Antibody Fv design against 4a-hydroxytetrahydrobiopterin dehydratase

The target was a bacterial 4a-hydroxytetrahydrobiopterin dehydratase: MSKTIHCVGCEGGIEALPESEIQARIAQYPDWRYDAGKRRLTKTIEFKGFLKTMSFVNAVAWMANREMHHPDLEVSFNRCIVHFQTHAVDGVTENDFICVEKVEALLD

The starting Fv, numbered sequentially along each chain, was: VH: EVKLEESGGGLVQPGRSMKLSCVASGFPLFIFKMNWVRQSPEKGLEWIAQIGAVFKGDETYYSDSVKGRFTISRDDSKSSVYLQMKNLRSEDMGIYYCTWRLVGFKNWGQGTSVTVSS VL: DVVMTQTPLSLPVSLGDQASISCRSSQSLKSKKRKNRLHWYLQKPGQSPKLLIHRVSNRASGVPDRFSGSGSGTDFTLKISRVEAEDLGVYFCSQKPKGSRTFGGGTKLELK

Predicted complex (target, then binder):
């Protein structure tokens, strides 16, 4: 992705957060981690069977559509790995943390 | 737009049963925690019951005041949540709200009134 | 044994006044995975409750910036910088569902 590609409609100057801020904030979510190599926030969640796994996937999908900010998901029979990053800025933004909060609310 | 509409309230004698319904639109019921909260002049707002999302196994939770007497259930094909109330007491009187919870109780219905009187 | 205590129970004001409403929990609302899950609701006369502020200080959509929340642990405050007629009603604080202990007892904001 070239440096000239920007998020269309990213009013207010949405920017990649500095790594020091990411590390400080992700510490508030002990089951989430920051993958500095891939510049994304990641959580792994396990379920008892595929129906429960897919119901969680659909809850995340509904939430992400309302935020207009979507994760990358790795889904198997009993596991979902959720990744948030903002591809347009090749990093983690405030939008990614907003979605982390909402995923945690789903799981609560 | 998310909307919740309760129904099924009314006058009931102590010891009898009543079933409340809540019809939801604007979101799939199975993905969120659905709740009943009641309000009376004496006790204010009181959380009553919750049914979890499918991925949490549709787990049900009840306040101690209603445990064993009330049952929350969900029918996703009708976009509805129910509260079956058995052995009603005067302290169960109040306005019953259906509400869904993500961060805090997001949307509330208008409520349905339950009067327990002989 | 009260878990969520709101003060005052009634708060008479004039329009334009600053108002301050307190919510105190008998135990800290901090948790390992989440900070202070304390929310505020307004119930206007004849209406159902509506979420105003979630997690202490975050205004819900459409809530004017004259509303602010603060606090941590056991002591929380909702402030209204300039009361308007549409702000009148009963304010409730809440924690996660705990039966009768989920909500505070309410604070009625009313005209003098």
């Amino acid at each position: 992705m070239s440096k000239t590609i920007h998020c269309v409609g990213c009013e207010g100057g949405i920017e990649a957060l500095p790594e020091s801020e990411i590390q400080a904030r992700i510490a508030q979510y002990p089951d989430w981690r920051y993958d500095a190599g891939k510049r994304r926030l990641t959580k792994t969640i396990e379920f008892k069977g595929f129906l429960k796994t897919m119901s969680f996937v659909n809850a995340v999908a509904w939430m992400a559509n309302r935020e207009m900010h979507h994760p990358d998901l790795e889904v198997s029979f009993n596991r979902c790995i959720v990744h948030f990053q903002t591809h347009a800025v090749d990093g983690v933004t405030e939008n990614d943390f907003i979605c982390v909060e909402k995923v945690e609310a789903l799981l609560d | 737009e998310v909307k919740l509409e309760e129904s099924g309230g009314g006058l009931v004698q102590p010891g009898r049963s009543m079933k409340l319904s809540c019809v939801a639109s604007g979101f799939p019921l199975f993905i969120f925690k659905m709740n009943w909260v009641r309000q009376s002049p004496e006790k204010g707002l009181e959380w009553i019951a919750q049914i979890g999302a499918v991925f949490k196994g549709d787990e049900t939770y009840y306040s101690d005041s209603v445990k064993g007497r009330f049952t929350i259930s969900r029918d996703d094909s009708k976009s509805s949540v129910y509260l079956q109330m058995k052995n009603l007491r005067s302290e169960d009187m109040g306005i019953y709200y259906c509400t869904w919870r993500l961060v805090g109780f997001k949307n509330w219905g208008q409520g349905t009134s339950v009067t327990v009187s002989s | 044994d009260v878990v969520m205590t709101q003060t005052p129970l009634s708060l008479p004001v004039s329009l334009g006044d600053q108002a301050s409403i307190s919510c105190r929990s008998s135990q800290s609302l901090k948790s390992k995975k989440r900070k202070n899950r304390l929310h505020w609701y307004l119930q206007k006369p004849g209406q159902s409750p509506k979420l105003l502020i979630h997690r202490v200080s975050n205004r819900a959509s459409g809530v004017p910036d004259r509303f602010s929340g603060s606090g941590s642990g056991t002591d929380f405050t909702l402030k209204i910088s300039r009361v308007e007629a549409e702000d009148l009603g009963v304010y409730f604080c809440s924690q996660k569902p705990k039966g009768s202990r989920t909500f505070g007892g309410g604070t009625k904001l009313e005209l003098k």

All structures and binding outcomes here are in silico predictions from a model of the interface, not measurements.

The first candidate combined heavy V54L and L102Y. The valine had rested on target Ser55, and the leucine on target Ala105 and Leu106. The modelled interaction got stronger, and this became the parent sequence. Heavy Leu54 stayed on Ser55, while heavy Tyr102 kept the old contacts, reached target Trp62 and Lys102, and hydrogen-bonded to that lysine's backbone. A ring with a polar tip plausibly suited this patch between helices, though neither swap was tested alone.

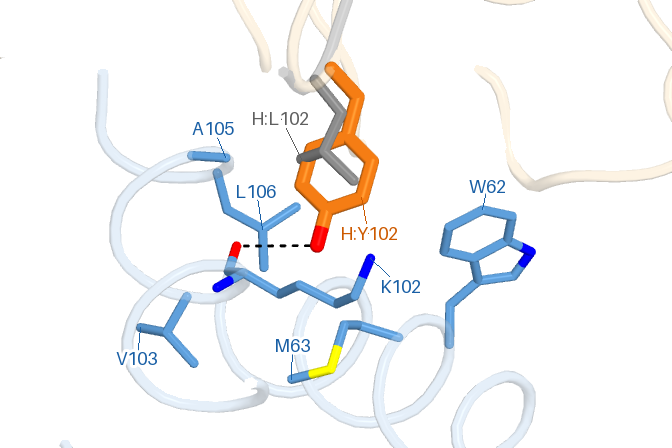
Heavy L102Y, with the old side chain gray, the new one orange, and target residues including Trp62, Lys102, Ala105 and Leu106 blue. Only one of the repeated predictions is pictured each time, with dashes for its possible hydrogen bonds; the text follows the consensus of the predictions, so the two can differ.

Next came heavy K56L and F105S with light R34G and N58K. Heavy Lys56 had hydrogen-bonded to the target Leu107 backbone, and heavy Phe105 had no stable contact. Light Arg34 had grazed target Glu104 and Asp108, and light Asn58 lay against target Ile5. The set was computed to be unfavorable. Light Lys58 kept Ile5, but the other new residues touched little or nothing. Heavy Tyr102 also lost its hydrogen bond and its packing on target Ala105 and Leu106, so the cost may have been partly indirect.

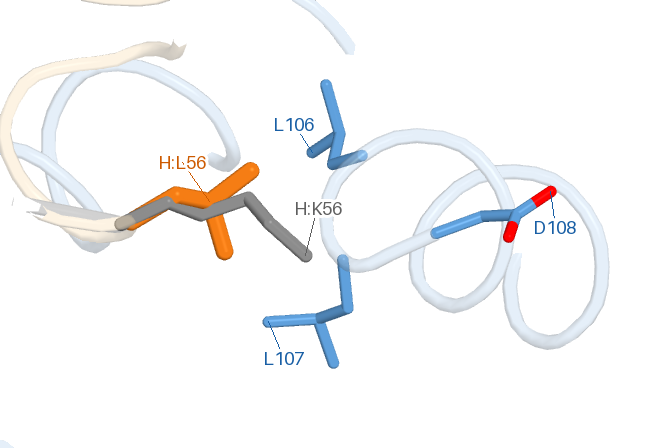
Heavy K56L beside target Leu106, Leu107 and Asp108.

Heavy Y102F removed the hydroxyl from the ring lying by target Trp62 and Lys102, while light R37K altered a salt-bridge partner of target Asp108. This candidate was predicted to bind more weakly. The salt bridge survived, and the phenylalanine kept the packing and even added target Met63. The hydrogen bond to the target backbone was gone, however, which suggested that it was worth more than the extra nonpolar contact.

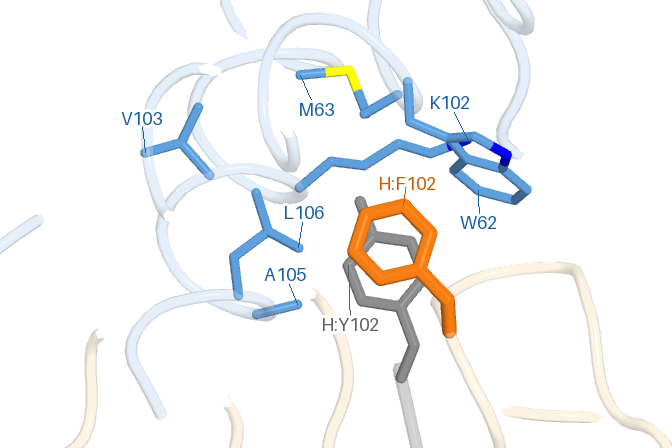
Heavy Y102F among target Trp62, Met63, Lys102, Ala105 and Leu106.

Heavy Y102F was then paired with heavy K56L, replacing side chains that had bonded to the target backbone at Lys102 and Leu107, respectively. The modelled interaction got much weaker, and the Fv could not be placed reliably. Losing both polar anchors was a possible cause, but there were no trustworthy contacts to check.

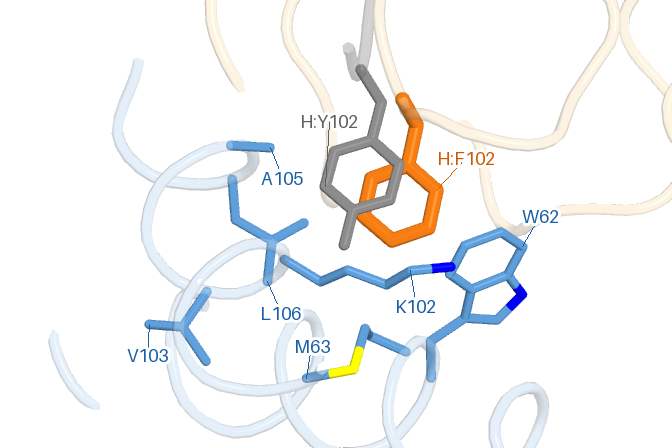
Heavy Y102F, shown with target Trp62, Lys102, Ala105 and Leu106.

Another candidate carried heavy L54Y and light R59K. The leucine had touched target Ser55, and the arginine had packed against target Ser2 and made hydrogen bonds to the backbone there and at Lys3. Predicted binding was essentially unchanged, so the parent sequence stayed. Heavy Tyr54 spread onto target Leu51 and Lys52, whereas light Lys59 only brushed Ser2. A gain at one site may have offset a loss at the other.

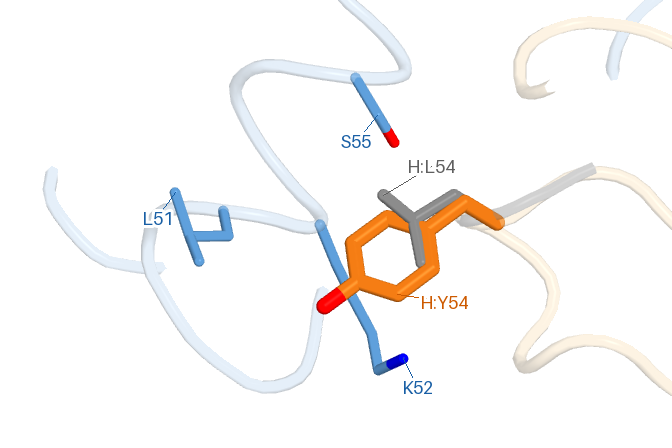
Heavy L54Y near target Leu51, Lys52 and Ser55.

Heavy F30L, L54I and Y102I came with light R59E. Heavy Phe30 and Leu54 had both leaned on target Ser55, the tyrosine occupied the target Trp62 patch, and the arginine held target Ser2 and Lys3. The combination was computed to be strongly unfavorable and gave no dependable pose. Isoleucine offers neither a ring nor a hydroxyl, and glutamate reversed the arginine's charge, but the blame could not be divided.

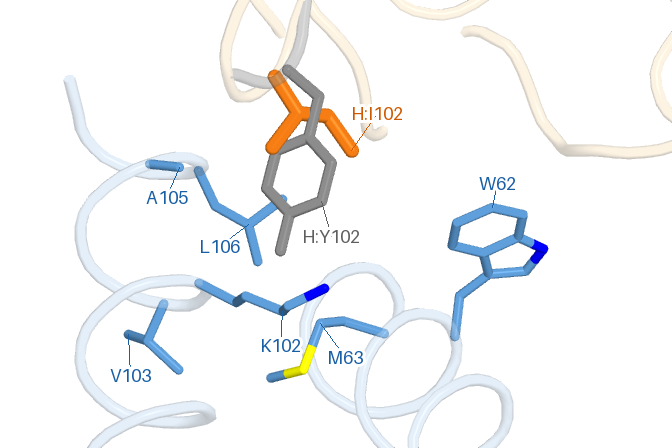
Heavy Y102I with target Trp62, Met63, Lys102 and Leu106.

Light R34E, at an arginine that skimmed target Glu104 and Asp108, was tried with heavy Y102F, at the tyrosine bonded to target Lys102. The pair was predicted to bind far more weakly, with no well-defined binding mode. A carboxylate near acidic target residues may have compounded the loss of the hydroxyl.

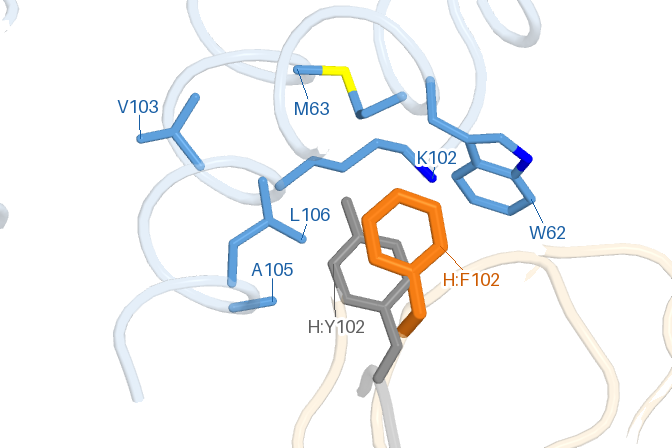
Heavy Y102F and the target patch around Trp62, Lys102 and Leu106.

The next set was heavy F32Y, G57E and Y102H plus light R59K. Heavy Phe32 and Tyr102 had shared target Trp62 and Leu106, heavy Gly57 lay just within reach of target Lys52, and light Arg59 held the target's N-terminus. The modelled interaction weakened sharply, leaving the pose uncertain. Altering both rings on the same hydrophobic patch could have been responsible, although no contacts were available to confirm it.

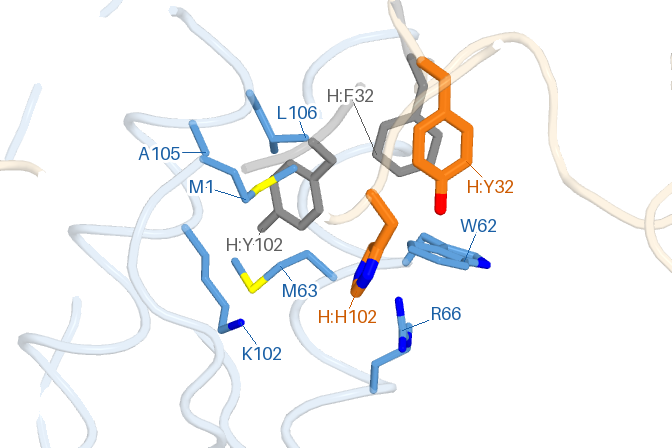
Heavy Y102H and F32Y with target residues including Trp62, Arg66, Lys102 and Leu106.

Heavy V103D and light R37Y replaced a valine that scarcely met target Ala105 and an arginine salt-bridged to target Asp108. These swaps were computed to be favorable, and both entered the parent sequence. Heavy Asp103 settled against Ala105, while light Tyr37 made no persistent contact. The contacts did not really explain the gain, but this particular salt bridge was evidently dispensable.

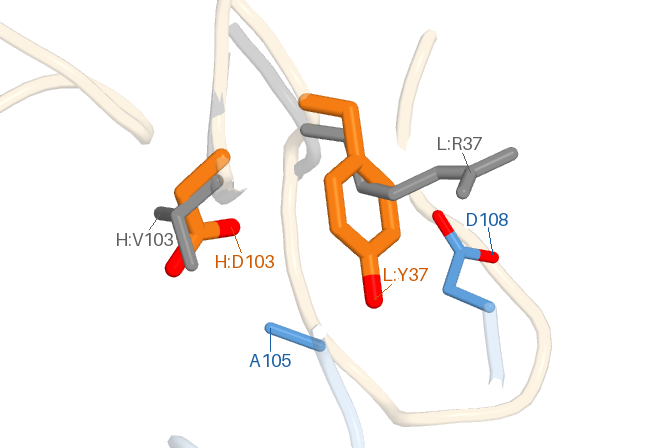
Light R37Y and heavy V103D with target Ala105 and Asp108.

On that background, heavy L54I and light N58S changed residues lying against target Leu51 and Ser55, and against target Ile5, respectively. Predicted binding became much weaker. Heavy Ile54 touched target Lys52 and Ser55, and light Ser58 left Ile5. The neighboring light Ser57 and Arg59 both lost their main-chain hydrogen bonds to target Lys3, so a loosened grip on the target's N-terminal segment seemed the likeliest cause.

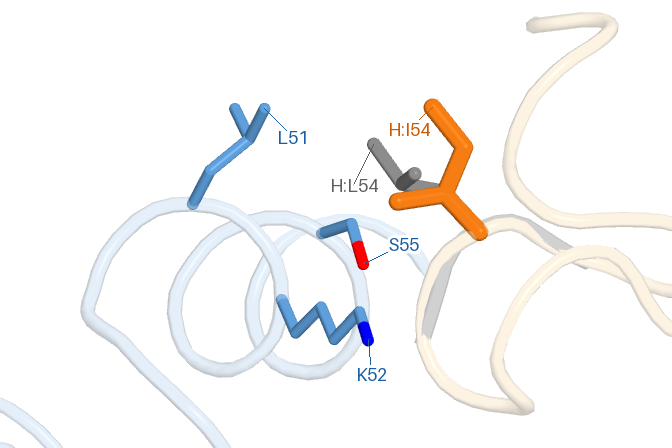
Heavy L54I beside target Leu51, Lys52 and Ser55.

Heavy F32W enlarged a ring that sat on target Trp62 and Leu106, and light N58D put a charge on the residue contacting target Ile5. The modelled interaction got weaker. Both new side chains kept their partners, but heavy Phe27 came off Trp62. The bulkier indole may have crowded its loop, or the aspartate may have been costly to place against a nonpolar side chain.

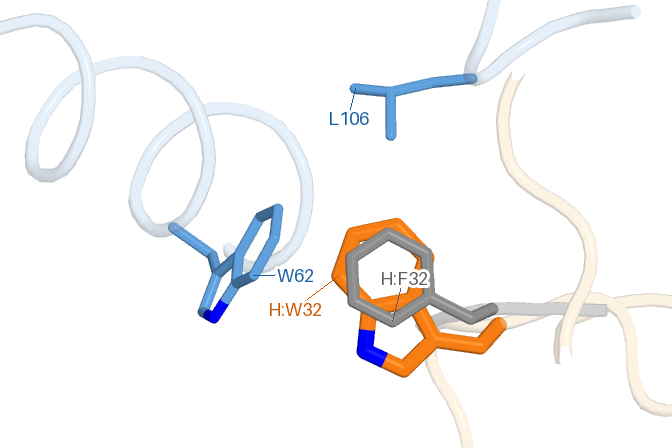
Heavy F32W with target Trp62 and Leu106.

Heavy F55Q was combined with light R34Y. The phenylalanine had nestled among target Phe47, Ser55, Phe56, Leu106 and Leu107. In this parent sequence, the arginine hydrogen-bonded to target Gln28 and Tyr29 and paired with target Glu101. The candidate was computed to be highly unfavorable, and no convincing pose emerged. Glutamine was probably a poor substitute in so hydrophobic a pocket, though the light-chain swap could have contributed.

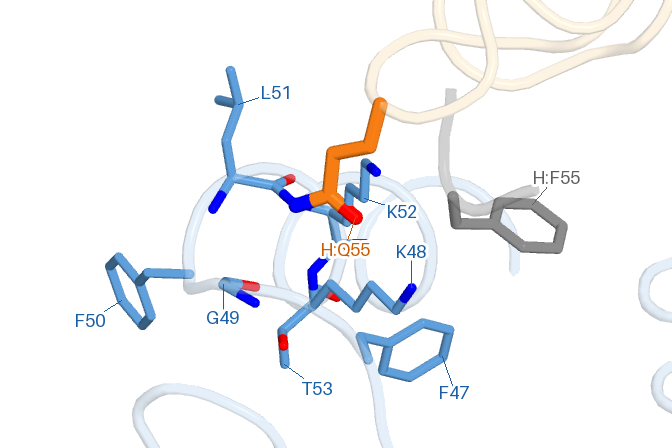
Heavy F55Q, with the variant laid onto the earlier design's pose, near target Phe47, Lys48, Leu51 and Lys52.

Heavy K56L and G57D were then joined by light K33N and R34G. Heavy Lys56 had bonded to the backbone of target Leu107 and Asp108, and heavy Gly57 grazed target Lys52. Light Lys33 had contacted target Pro30 and Glu104, and light Arg34 target Gln28, Tyr29 and Glu101. This candidate was predicted to bind more tightly and became the parent sequence.

Heavy Asp57 formed salt bridges with target Lys48 and Lys52, heavy Leu56 lay on target Leu107, and light Asn33 met target Gln28, while light Gly34 had no stable partner. Since heavy K56L and light R34G had also appeared in an unfavorable set, the new charge pairing was an attractive explanation, though not an isolated one.

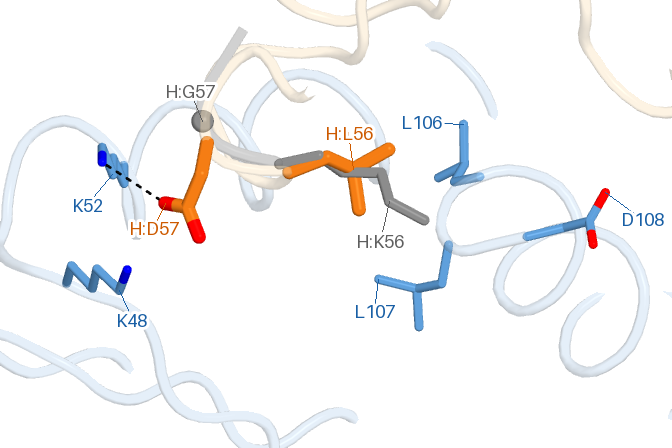
Heavy K56L and G57D with target Lys48, Lys52, Leu107 and Asp108.

Heavy F27P and F55S replaced one phenylalanine at the edge of target Trp62 and another in the pocket lined by target Phe47, Phe56, Leu106 and Leu107. The modelled interaction got far weaker. Heavy Pro27 did pack against Trp62, but heavy Ser55 retained only Phe47 and Phe56 and lost the main-chain hydrogen bond to target Ser55. Serine was presumably too small and polar to fill the pocket.

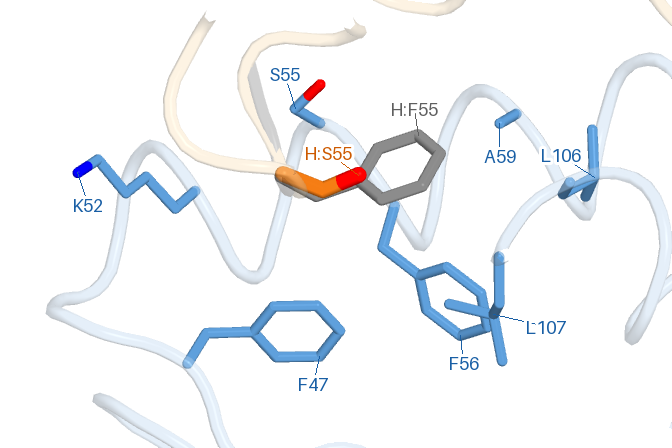
Heavy F55S among target Phe47, Ser55, Phe56, Ala59, Leu106 and Leu107.

Heavy F55Q and D57T went in with light S57T and R59P. The heavy residues had filled the target Phe47 pocket and paired with target Lys48 and Lys52, while the light ones held target Ser2 and Lys3. Binding was predicted to be much weaker, and the pose shifted. Heavy Gln55 lay on target Leu51, outside the pocket, neither threonine made a lasting contact, and light Pro59 only skimmed the target. Proline lacks a backbone NH to donate, and several anchors seemed to have failed together.

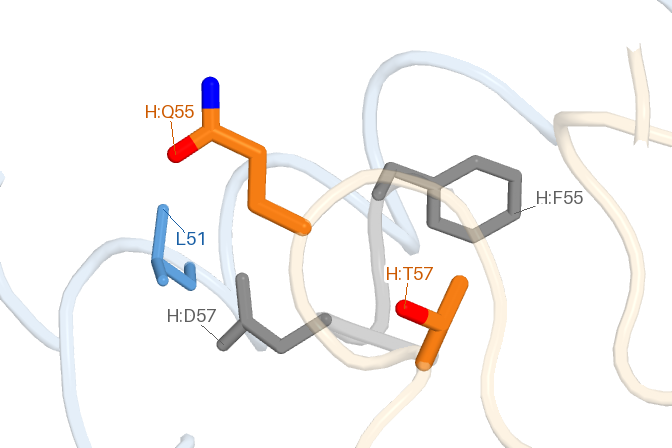
Heavy F55Q and D57T near target Leu51, with the old binder laid onto the new pose.

Heavy L56I and R101I changed the leucine on target Leu107 and an arginine salt-bridged to target Asp108. The computed effect was strongly unfavorable. Heavy Ile56 only grazed target Leu106 and Leu107, and heavy Ile101 held nothing. Heavy Lys33 also lost its bond to the target Ala105 backbone, and heavy Trp100 came off target Trp62. Removing a positive charge beside the target's acidic C-terminus probably hurt, perhaps along with a poorer fit of the branched isoleucine at heavy 56.

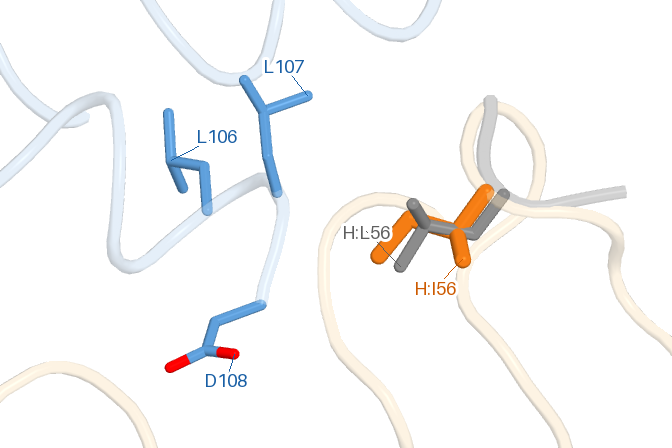
Heavy L56I beside target Leu106, Leu107 and Asp108.

Heavy A53P altered a residue with no regular target contact, and light S57A one that rested on target Ser2 and bonded through its backbone to Ser2 and Lys3. The modelled interaction got stronger, and both swaps were carried forward. Light Ala57 kept those contacts, which needed no hydroxyl, and heavy Pro53 stayed off the target. Heavy Asp57 actually lost target Lys48, so the contacts did not account for the gain. Proline may have stiffened the loop carrying heavy Phe55.

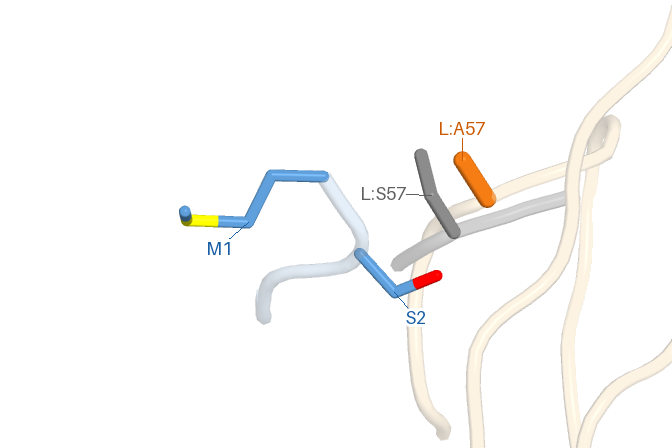
Light S57A next to target Met1 and Ser2.

Heavy R101Y was tried with light K32S, A57S and K96R. Heavy Arg101 and light Lys96 had both paired with target Asp108, light Lys32 brushed target Gln28, and light Ala57 held target Ser2 and Lys3. This candidate was predicted to bind more weakly. Light Arg96 kept its salt bridge, but the other new residues had no stable contact, and light Asn58 slipped off target Ile5. The hold on both ends of the target appeared to have suffered.

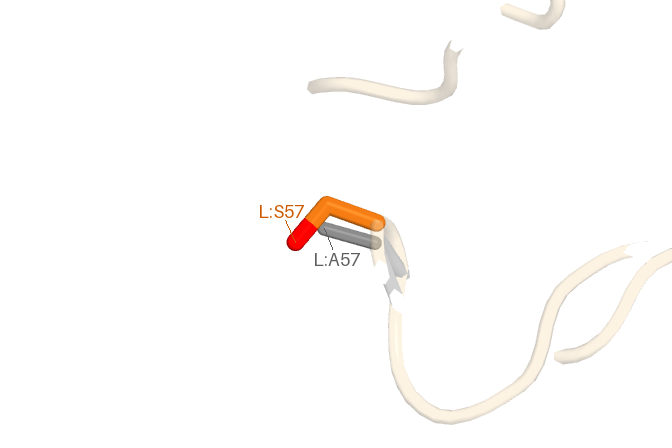
Light A57S, with the old binder laid onto the new pose and no target residue close enough to be drawn.

The best design overall carried heavy A53P, V54L, K56L, G57D, L102Y and V103D, and light K33N, R34G, R37Y and S57A. It had a confidently modelled interface and was predicted to bind far more tightly than the starting Fv.

Its sequence was: VH: EVKLEESGGGLVQPGRSMKLSCVASGFPLFIFKMNWVRQSPEKGLEWIAQIGPLFLDDETYYSDSVKGRFTISRDDSKSSVYLQMKNLRSEDMGIYYCTWRYDGFKNWGQGTSVTVSS VL: DVVMTQTPLSLPVSLGDQASISCRSSQSLKSKNGKNYLHWYLQKPGQSPKLLIHRVANRASGVPDRFSGSGSGTDFTLKISRVEAEDLGVYFCSQKPKGSRTFGGGTKLELK

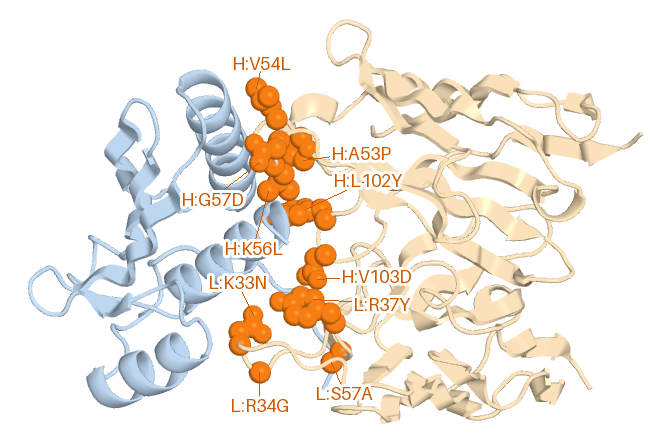
The whole final complex, with the target pale blue, the binder pale orange, and side chains that differ from the start as orange spheres.

Against this target, the predictions favored aromatic anchors: phenylalanine at heavy 55 in the pocket of target Phe47, Phe56, Leu106 and Leu107, and tyrosine at heavy 102, lying on target Trp62 and bonding to the target Lys102 backbone. Heavy Pro28, Ile31, Phe32 and Trp100 completed the nonpolar cover of Trp62. Around the pocket, the preferred heavy loop had proline at 53, leucines at 54 and 56, and aspartate at 57 facing target Lys52.

At the target's C-terminus, the predictions favored basic side chains, with heavy Lys33, heavy Arg101 and light Lys96 around Asp108. At its N-terminus, they favored light Ala57, Asn58 and Arg59, which preserved main-chain pairing with target Lys3 and packing on target Ile5. The positive charges at light 33, 34 and 37 could be given up.

Every swap came in company, so the warnings rest on combinations. The predictions went against small or polar residues at heavy 55, replacing the tyrosine at heavy 102, uncharged residues at heavy 101, isoleucine at heavy 54 or 56, larger rings at heavy 32, and changes that peeled the light chain away from the target's N-terminal backbone.